User: The target is a putative anti-anti-sigma factor from Legionella: MNKVDFKPDVDLTFKSVVEVRAKLYQTLMDDKTNLFTLDLSSVKHCDSAGLALLIEARKLCKKSNKAFEVIGMPAETQALAEFCGVKSILQAV

The starting nanobody, numbered sequentially: DVQLQASGGGSVQAGGSLRLSCVASQNVSSFDLLGWYRQVPGSQRERVALIHNDDIYYAGSVEGRFTISRDNAKNSIYLQMNNLKPEDSAVYYCRADSDFIYWGQGTQVTVSS

Structure prediction before any mutation:
Amino acid sequence: MNKVDFKPDVDLTFKSVVEVRAKLYQTLMDDKTNLFTLDLSSVKHCDSAGLALLIEARKLCKKSNKAFEVIGMPAETQALAEFCGVKSILQAV
Amino acid sequence: DVQLQASGGGSVQAGGSLRLSCVASQNVSSFDLLGWYRQVPGSQRERVALIHNDDIYYAGSVEGRFTISRDNAKNSIYLQMNNLKPEDSAVYYCRADSDFIYWGQGTQVTVSS
């Protein structure tokens, strides 16, 4: 019962997404459950590359028959998702 | 666009029961995830119960007391809440996922001791 499967503590930006993506993929592939929870509460900054990574993670979970859940999304990141028109894809709790 | 209408909240004494309902504007069998979340002021919305591809997950604090179910004929999902405790007081939101994530508007549950 892994309630938080991945909790990045760096920015989700064009400068960091390659490294974060690699760690995310490894974690997701090692995960034996059908629910994957991503905690963004320690992420300070997110740009459009970061949002693209989150969308990619959701798509990968759907292809892998896993439920995808994002928690702790900072208000600034939620506002960016809304501005970019992807809130309904990522609508974090 | 998909709309979810949550209802069934109310006030109840500890030990009581409530049944929440969430009616979808399209067939609930078209969603790959259905669920109930709850939120108290000042806290993040927390998972209560999920149905994902016939697998059911409960938060530990509600397991054995709450039951999530769906009724495809009525385009509805339900949360049967038994043996309610004051700490179960929250706004309860239903969730449905397809290409997008949809949320109901919430229904208040208040459990008094």

Advisor: Every structure and effect on binding described here is computed, not measured.

User: What does D55F/S98K/F100N do? Binder Asp55 grazes target Asn34, Ser98's backbone hydrogen-bonds to target Arg58 and Lys62, and Phe100 rests on target Ser88 and Ile89.

Advisor: The variant is predicted to bind worse, so the starting design remains the incumbent. No reliable pose emerges. A lysine near two positive target residues may be repelled, but that change is not isolated.

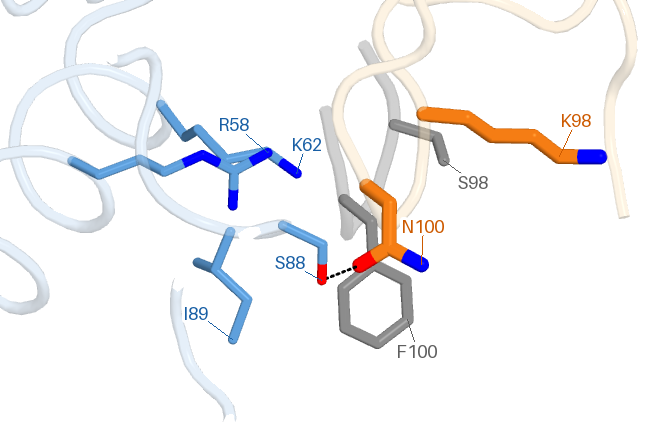
F100N and S98K by target Arg58, Lys62, Ser88 and Ile89, with old side chains gray, new ones orange and target residues blue. In every panel, a dashed line is a polar contact in that particular model; only those that persist from model to model count as bonds in the text.

User: And D32Q/L33R/S98F? Besides replacing Ser98, it changes CDR1's Asp32, salt-bridged to target Lys62, and Leu33, against target Ala67.

Advisor: It comes out far behind in the prediction, with no trustworthy pose. Removing an acid and adding a base near target Lys62 could contribute, as could the added bulk.

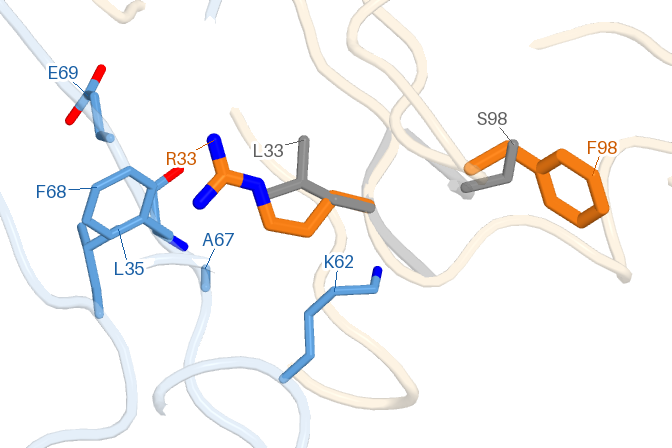
L33R and S98F, overlaid on the earlier pose, near target Lys62 and Ala67.

User: What about L50Y/D55F/Y57D in CDR2? Leu50 lies against target Leu35, while Asp55 and Tyr57 skim target Asn34.

Advisor: This is predicted to be helpful, and all three changes enter the incumbent. Tyr50 keeps the Leu35 contact, Phe55 settles against Asn34, and Asp57 has no stable partner. Binder Arg47 gains contacts with target Asn2 and Arg95 a salt bridge to target Glu69, while Ile101 loses some packing. The new rings may cover the target better, though individual credit is uncertain.

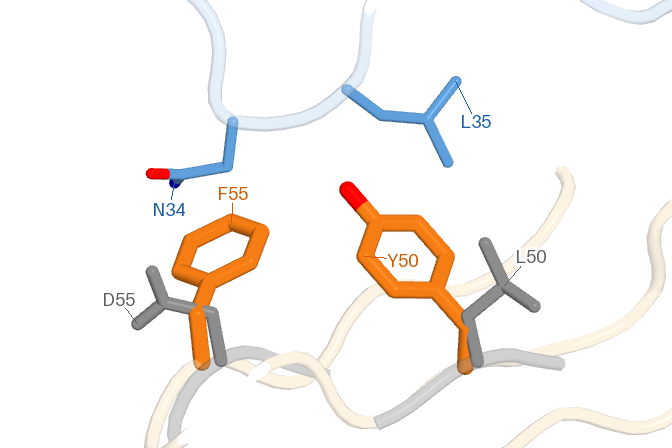
L50Y and D55F beside target Asn34 and Leu35.

User: How does D99K fare? In CDR3, Asp99's backbone hydrogen-bonds to target Arg58.

Advisor: It is predicted to be very harmful, leaving no dependable pose. Lysine could make the same backbone bond, so repulsion from Arg58 is a likelier cause.

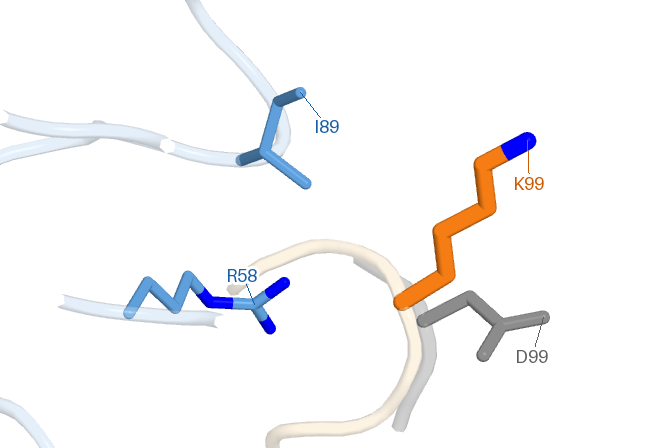
D99K, overlaid on the earlier pose, near target Arg58 and Ile89.

User: And Y50N, replacing the ring against target Leu35?

Advisor: The variant is predicted to bind far worse and cannot be placed reliably. Asparagine is probably too small and polar to cover leucine.

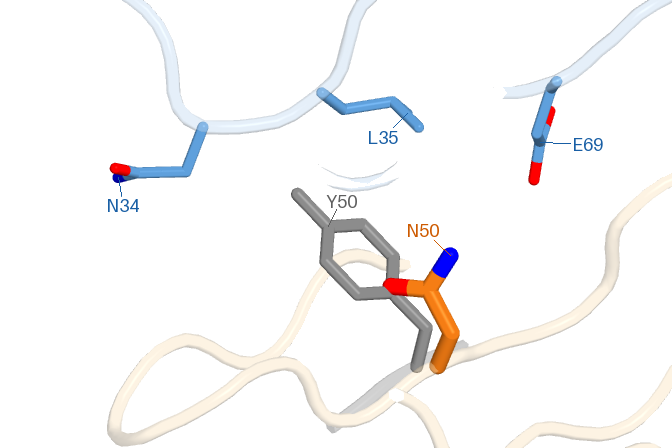
Y50N near target Asn34, Leu35 and Glu69.

User: Binder Phe55 rests on target Asn34. What does F55V do?

Advisor: It is predicted to be harmless, without displacing the incumbent. Valine still touches Asn34, and binder His52 gains packing and a hydrogen bond there, so a ring seems unnecessary at 55.

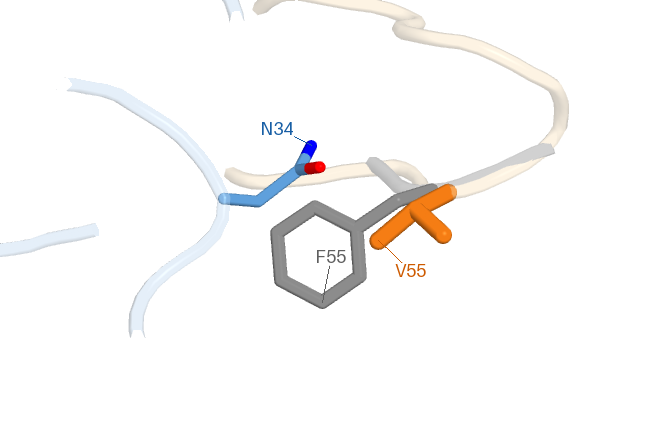
F55V beside target Asn34.

User: What about H52T? This CDR2 histidine lies along target Asn65, Lys66 and Ala67.

Advisor: In the prediction it falls far behind, and its pose is uncertain. Short, branched threonine probably cannot span the stretch that the ring covers.

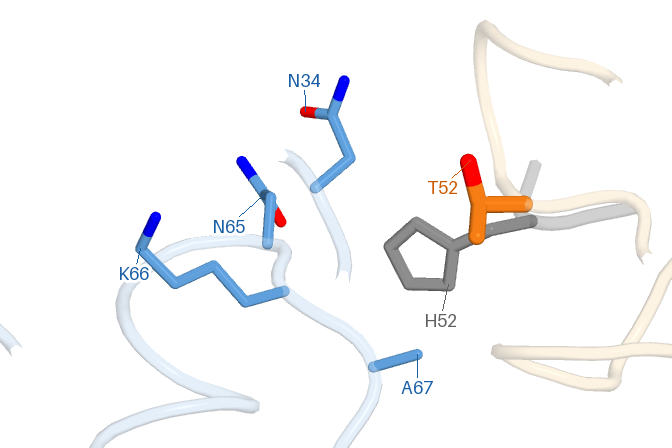
H52T near target Asn34, Asn65, Lys66 and Ala67.

User: And Y50I/N53E/F55Y? Tyr50 sits on target Leu35, Asn53 brushes target Asn65, and Phe55 meets target Asn34.

Advisor: Together they are predicted to be very harmful. Each new residue packs against the same partner, but binder Arg47 loses target Asn2 while gaining packing on target Glu69, and binder Arg95 loses its salt bridge. Those losses may matter, though no single change can be blamed.

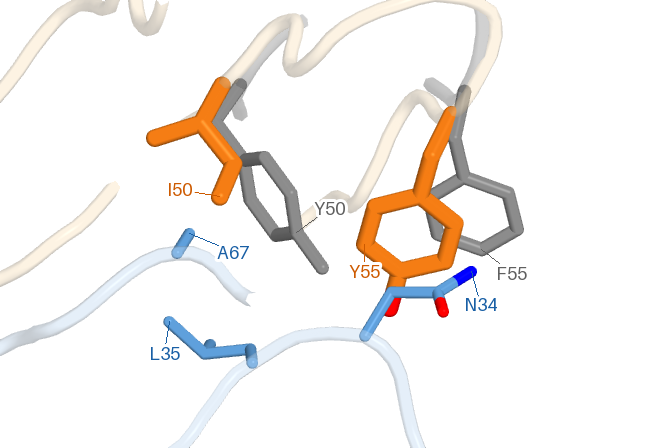
Y50I and F55Y near target Asn34, Leu35 and Ala67.

User: What happens with D32F, where the aspartate pairs with target Lys62?

Advisor: It is predicted to bind worse. Phenylalanine leans on Lys62, while binder Ser98 loses its bond to that lysine and His52 trades target Ala67 for Asn34. Packing apparently cannot replace the charge pair.

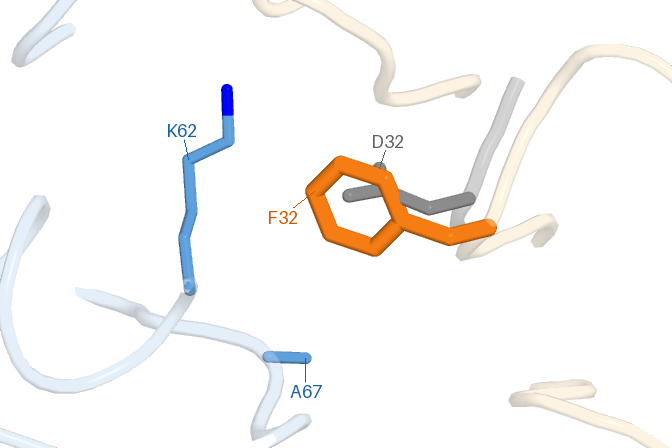
D32F beside target Lys62 and Ala67.

User: And R95Y in CDR3? The arginine bonds to target Phe68's backbone and pairs with target Glu69.

Advisor: It comes out about level in the prediction, so arginine stays. Tyrosine only grazes Phe68, but binder Asp97 gains salt bridges to target Arg58 and Lys62, possibly offsetting the lost bonds.

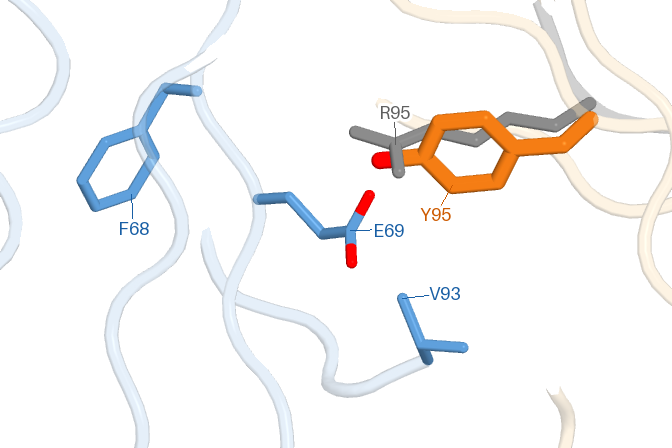
R95Y near target Phe68, Glu69 and Val93.

User: How about F100D, at the CDR3 ring touching target Ser88 and Ile89?

Advisor: The change is predicted to be neutral and is not kept. Aspartate loses Ile89 but touches and hydrogen-bonds to Ser88, while binder His52 bonds to target Ala67's backbone. Polar contacts may compensate for the ring.

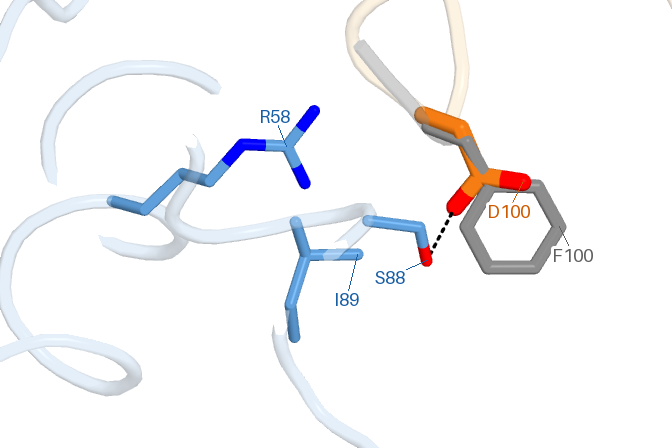
F100D near target Arg58, Ser88 and Ile89.

User: What about Y50Q/D97W/F100N? Tyr50 covers target Leu35, Asp97 skims target Phe68, and Phe100 meets target Ser88 and Ile89.

Advisor: Predicted binding is far worse, with no credible pose. Losing the ring at 50 is a suspect, given Y50N, but bulky tryptophan could also interfere.

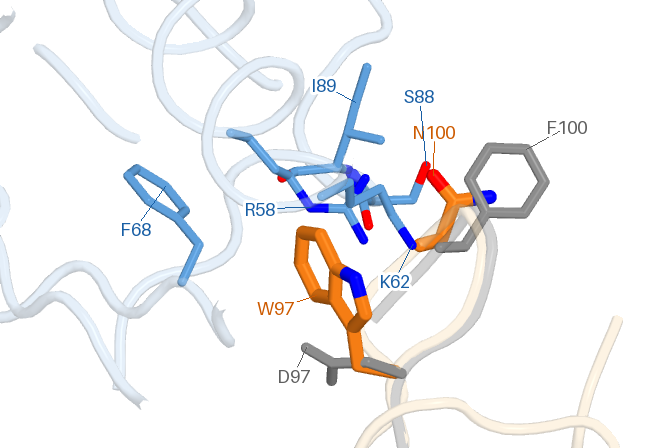
D97W and F100N, overlaid on the earlier pose, near target Arg58, Lys62, Phe68 and Ser88.

User: And D32L/Y50F/A59S? Asp32 pairs with target Lys62, Tyr50 contacts target Leu35, and CDR2's Ala59 just reaches target Asn2.

Advisor: This lands far behind in the prediction, without a settled pose. Losing the salt bridge plausibly contributes, as with D32F, so the value of tyrosine's hydroxyl remains unknown.

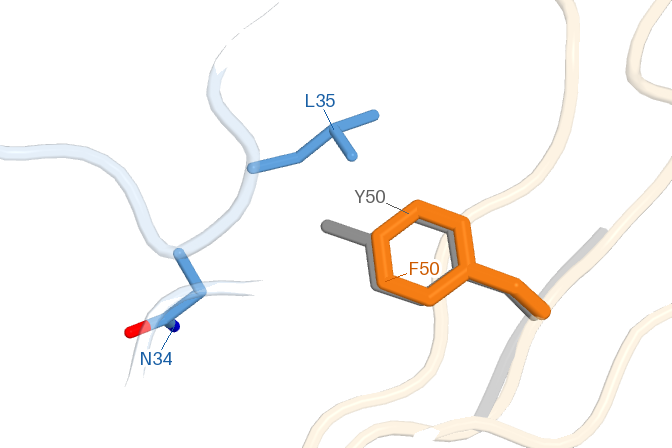
Y50F beside target Asn34 and Leu35.

User: What does R95A do, where arginine engages target Phe68 and Glu69?

Advisor: It is predicted to be very harmful, and no clear pose results. Since uncharged tyrosine is tolerated, the problem may be the space alanine leaves empty as well as the lost charge.

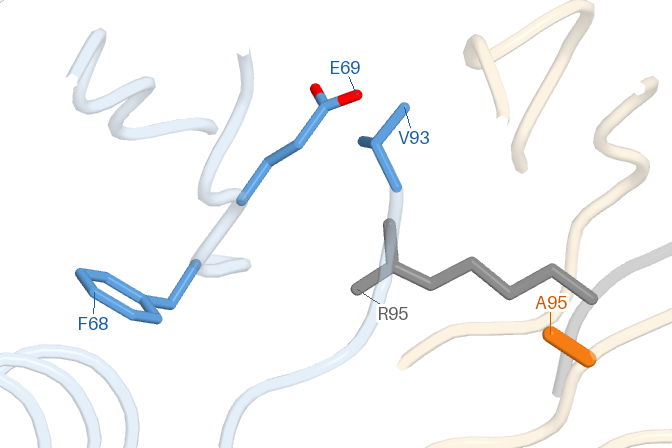
R95A near target Phe68, Glu69 and Val93.

User: And F55H, at the ring against target Asn34?

Advisor: The prediction is essentially unchanged, and Phe55 stays. Histidine keeps the packing and adds a hydrogen bond to Asn34, again suggesting a tolerant position.

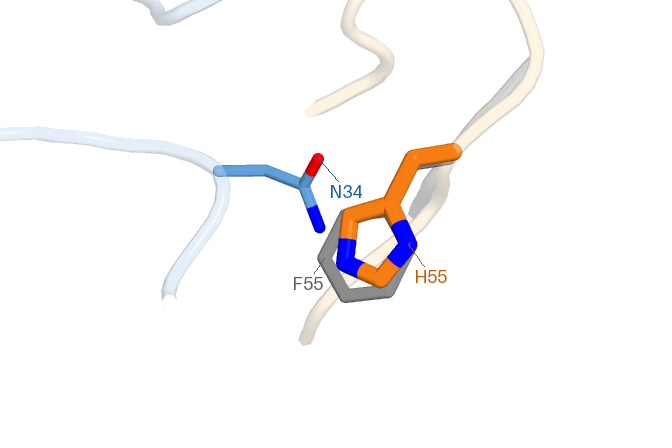
F55H beside target Asn34.

User: What about L33Y? In the incumbent, Leu33 hardly reaches target Ala67.

Advisor: It comes out ahead in the prediction and becomes the incumbent. Tyr33 packs against target Leu35 and Ala67, although binder Arg47 loses its backbone bond to target Asn2. The larger side chain probably fills space that leucine leaves open.

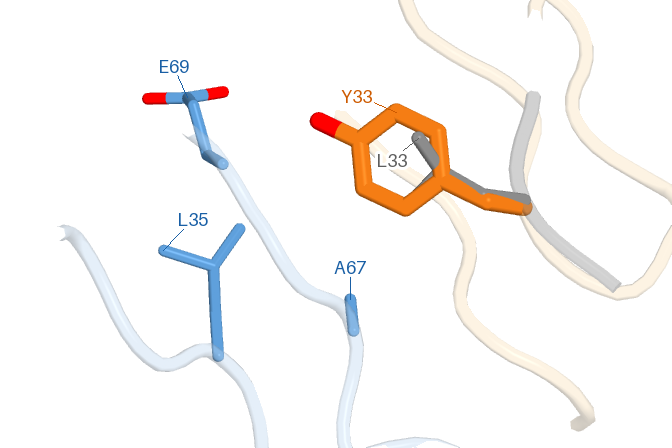
L33Y near target Leu35, Ala67 and Glu69.

User: How does F100D fare on this background, where Phe100 still touches target Ser88 and Ile89?

Advisor: Again it is predicted to be harmless and is not adopted. Aspartate hydrogen-bonds to Ser88; in the binder, Arg47 regains its backbone bond and Arg95 loses its salt bridge. Gains and losses appear to cancel.

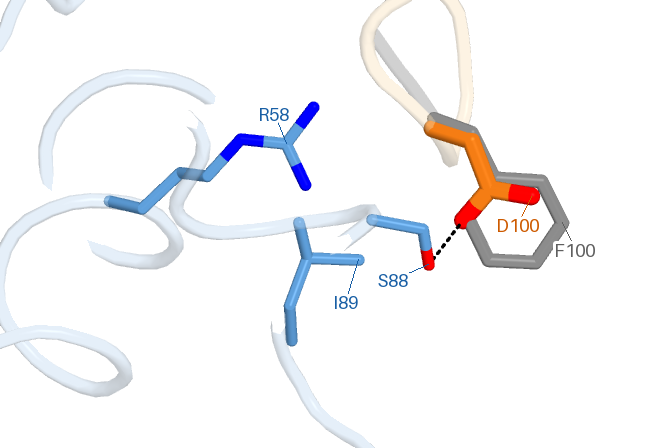
F100D beside target Arg58, Ser88 and Ile89.

User: And R95K? Arginine still bonds to target Phe68's backbone and pairs with target Glu69.

Advisor: This variant is predicted to bind far better and takes over as incumbent. Lysine drops the Phe68 bond but keeps the Glu69 pairing. Binder Asp97 gains salt bridges to target Arg58 and Lys62, and Arg47 recovers its bond to target Asn2. Lysine may succeed by allowing all three bridges together, whereas the tyrosine variant gains Asp97's at the cost of its own.

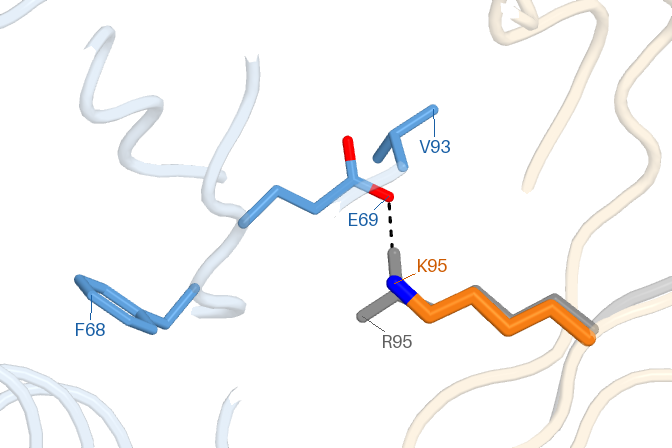
R95K near target Phe68, Glu69 and Val93.

User: Which design is best overall?

Advisor: The one carrying L33Y/L50Y/D55F/Y57D/R95K, predicted to bind far better than the start: DVQLQASGGGSVQAGGSLRLSCVASQNVSSFDYLGWYRQVPGSQRERVAYIHNDFIDYAGSVEGRFTISRDNAKNSIYLQMNNLKPEDSAVYYCKADSDFIYWGQGTQVTVSS

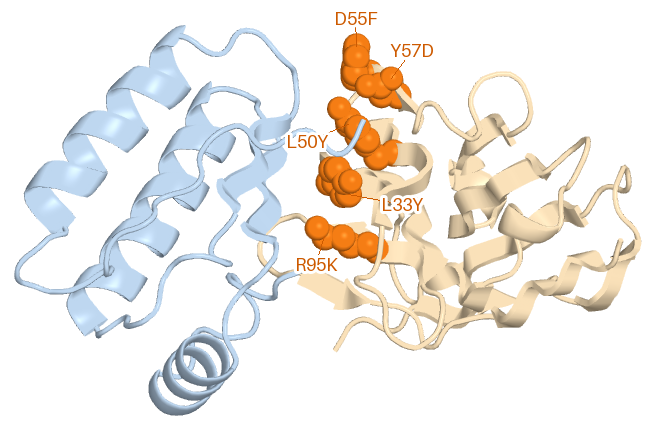
The final complex, with the target pale blue, the binder pale orange and side chains that differ from the start as orange spheres.

User: What does this target want from a binder?

Advisor: The predictions favor matched charges: binder Asp32 and Asp97 facing the target helix bearing Arg58 and Lys62, and binder Lys95 and Arg47 facing target Glu69. They also favor rings at binder positions 33, 50 and 52, with two tyrosines on target Leu35 and histidine along target Asn65 to Ala67. CDR3 adds backbone hydrogen bonds to target Arg58, Lys62 and Ser88.

Binder position 55 accepts phenylalanine, valine or histidine, and 100 accepts phenylalanine or aspartate. The predictions disfavor lysine at 99, losing the acid at 32, small polar residues at 50 or 52, and trimming 95 to alanine.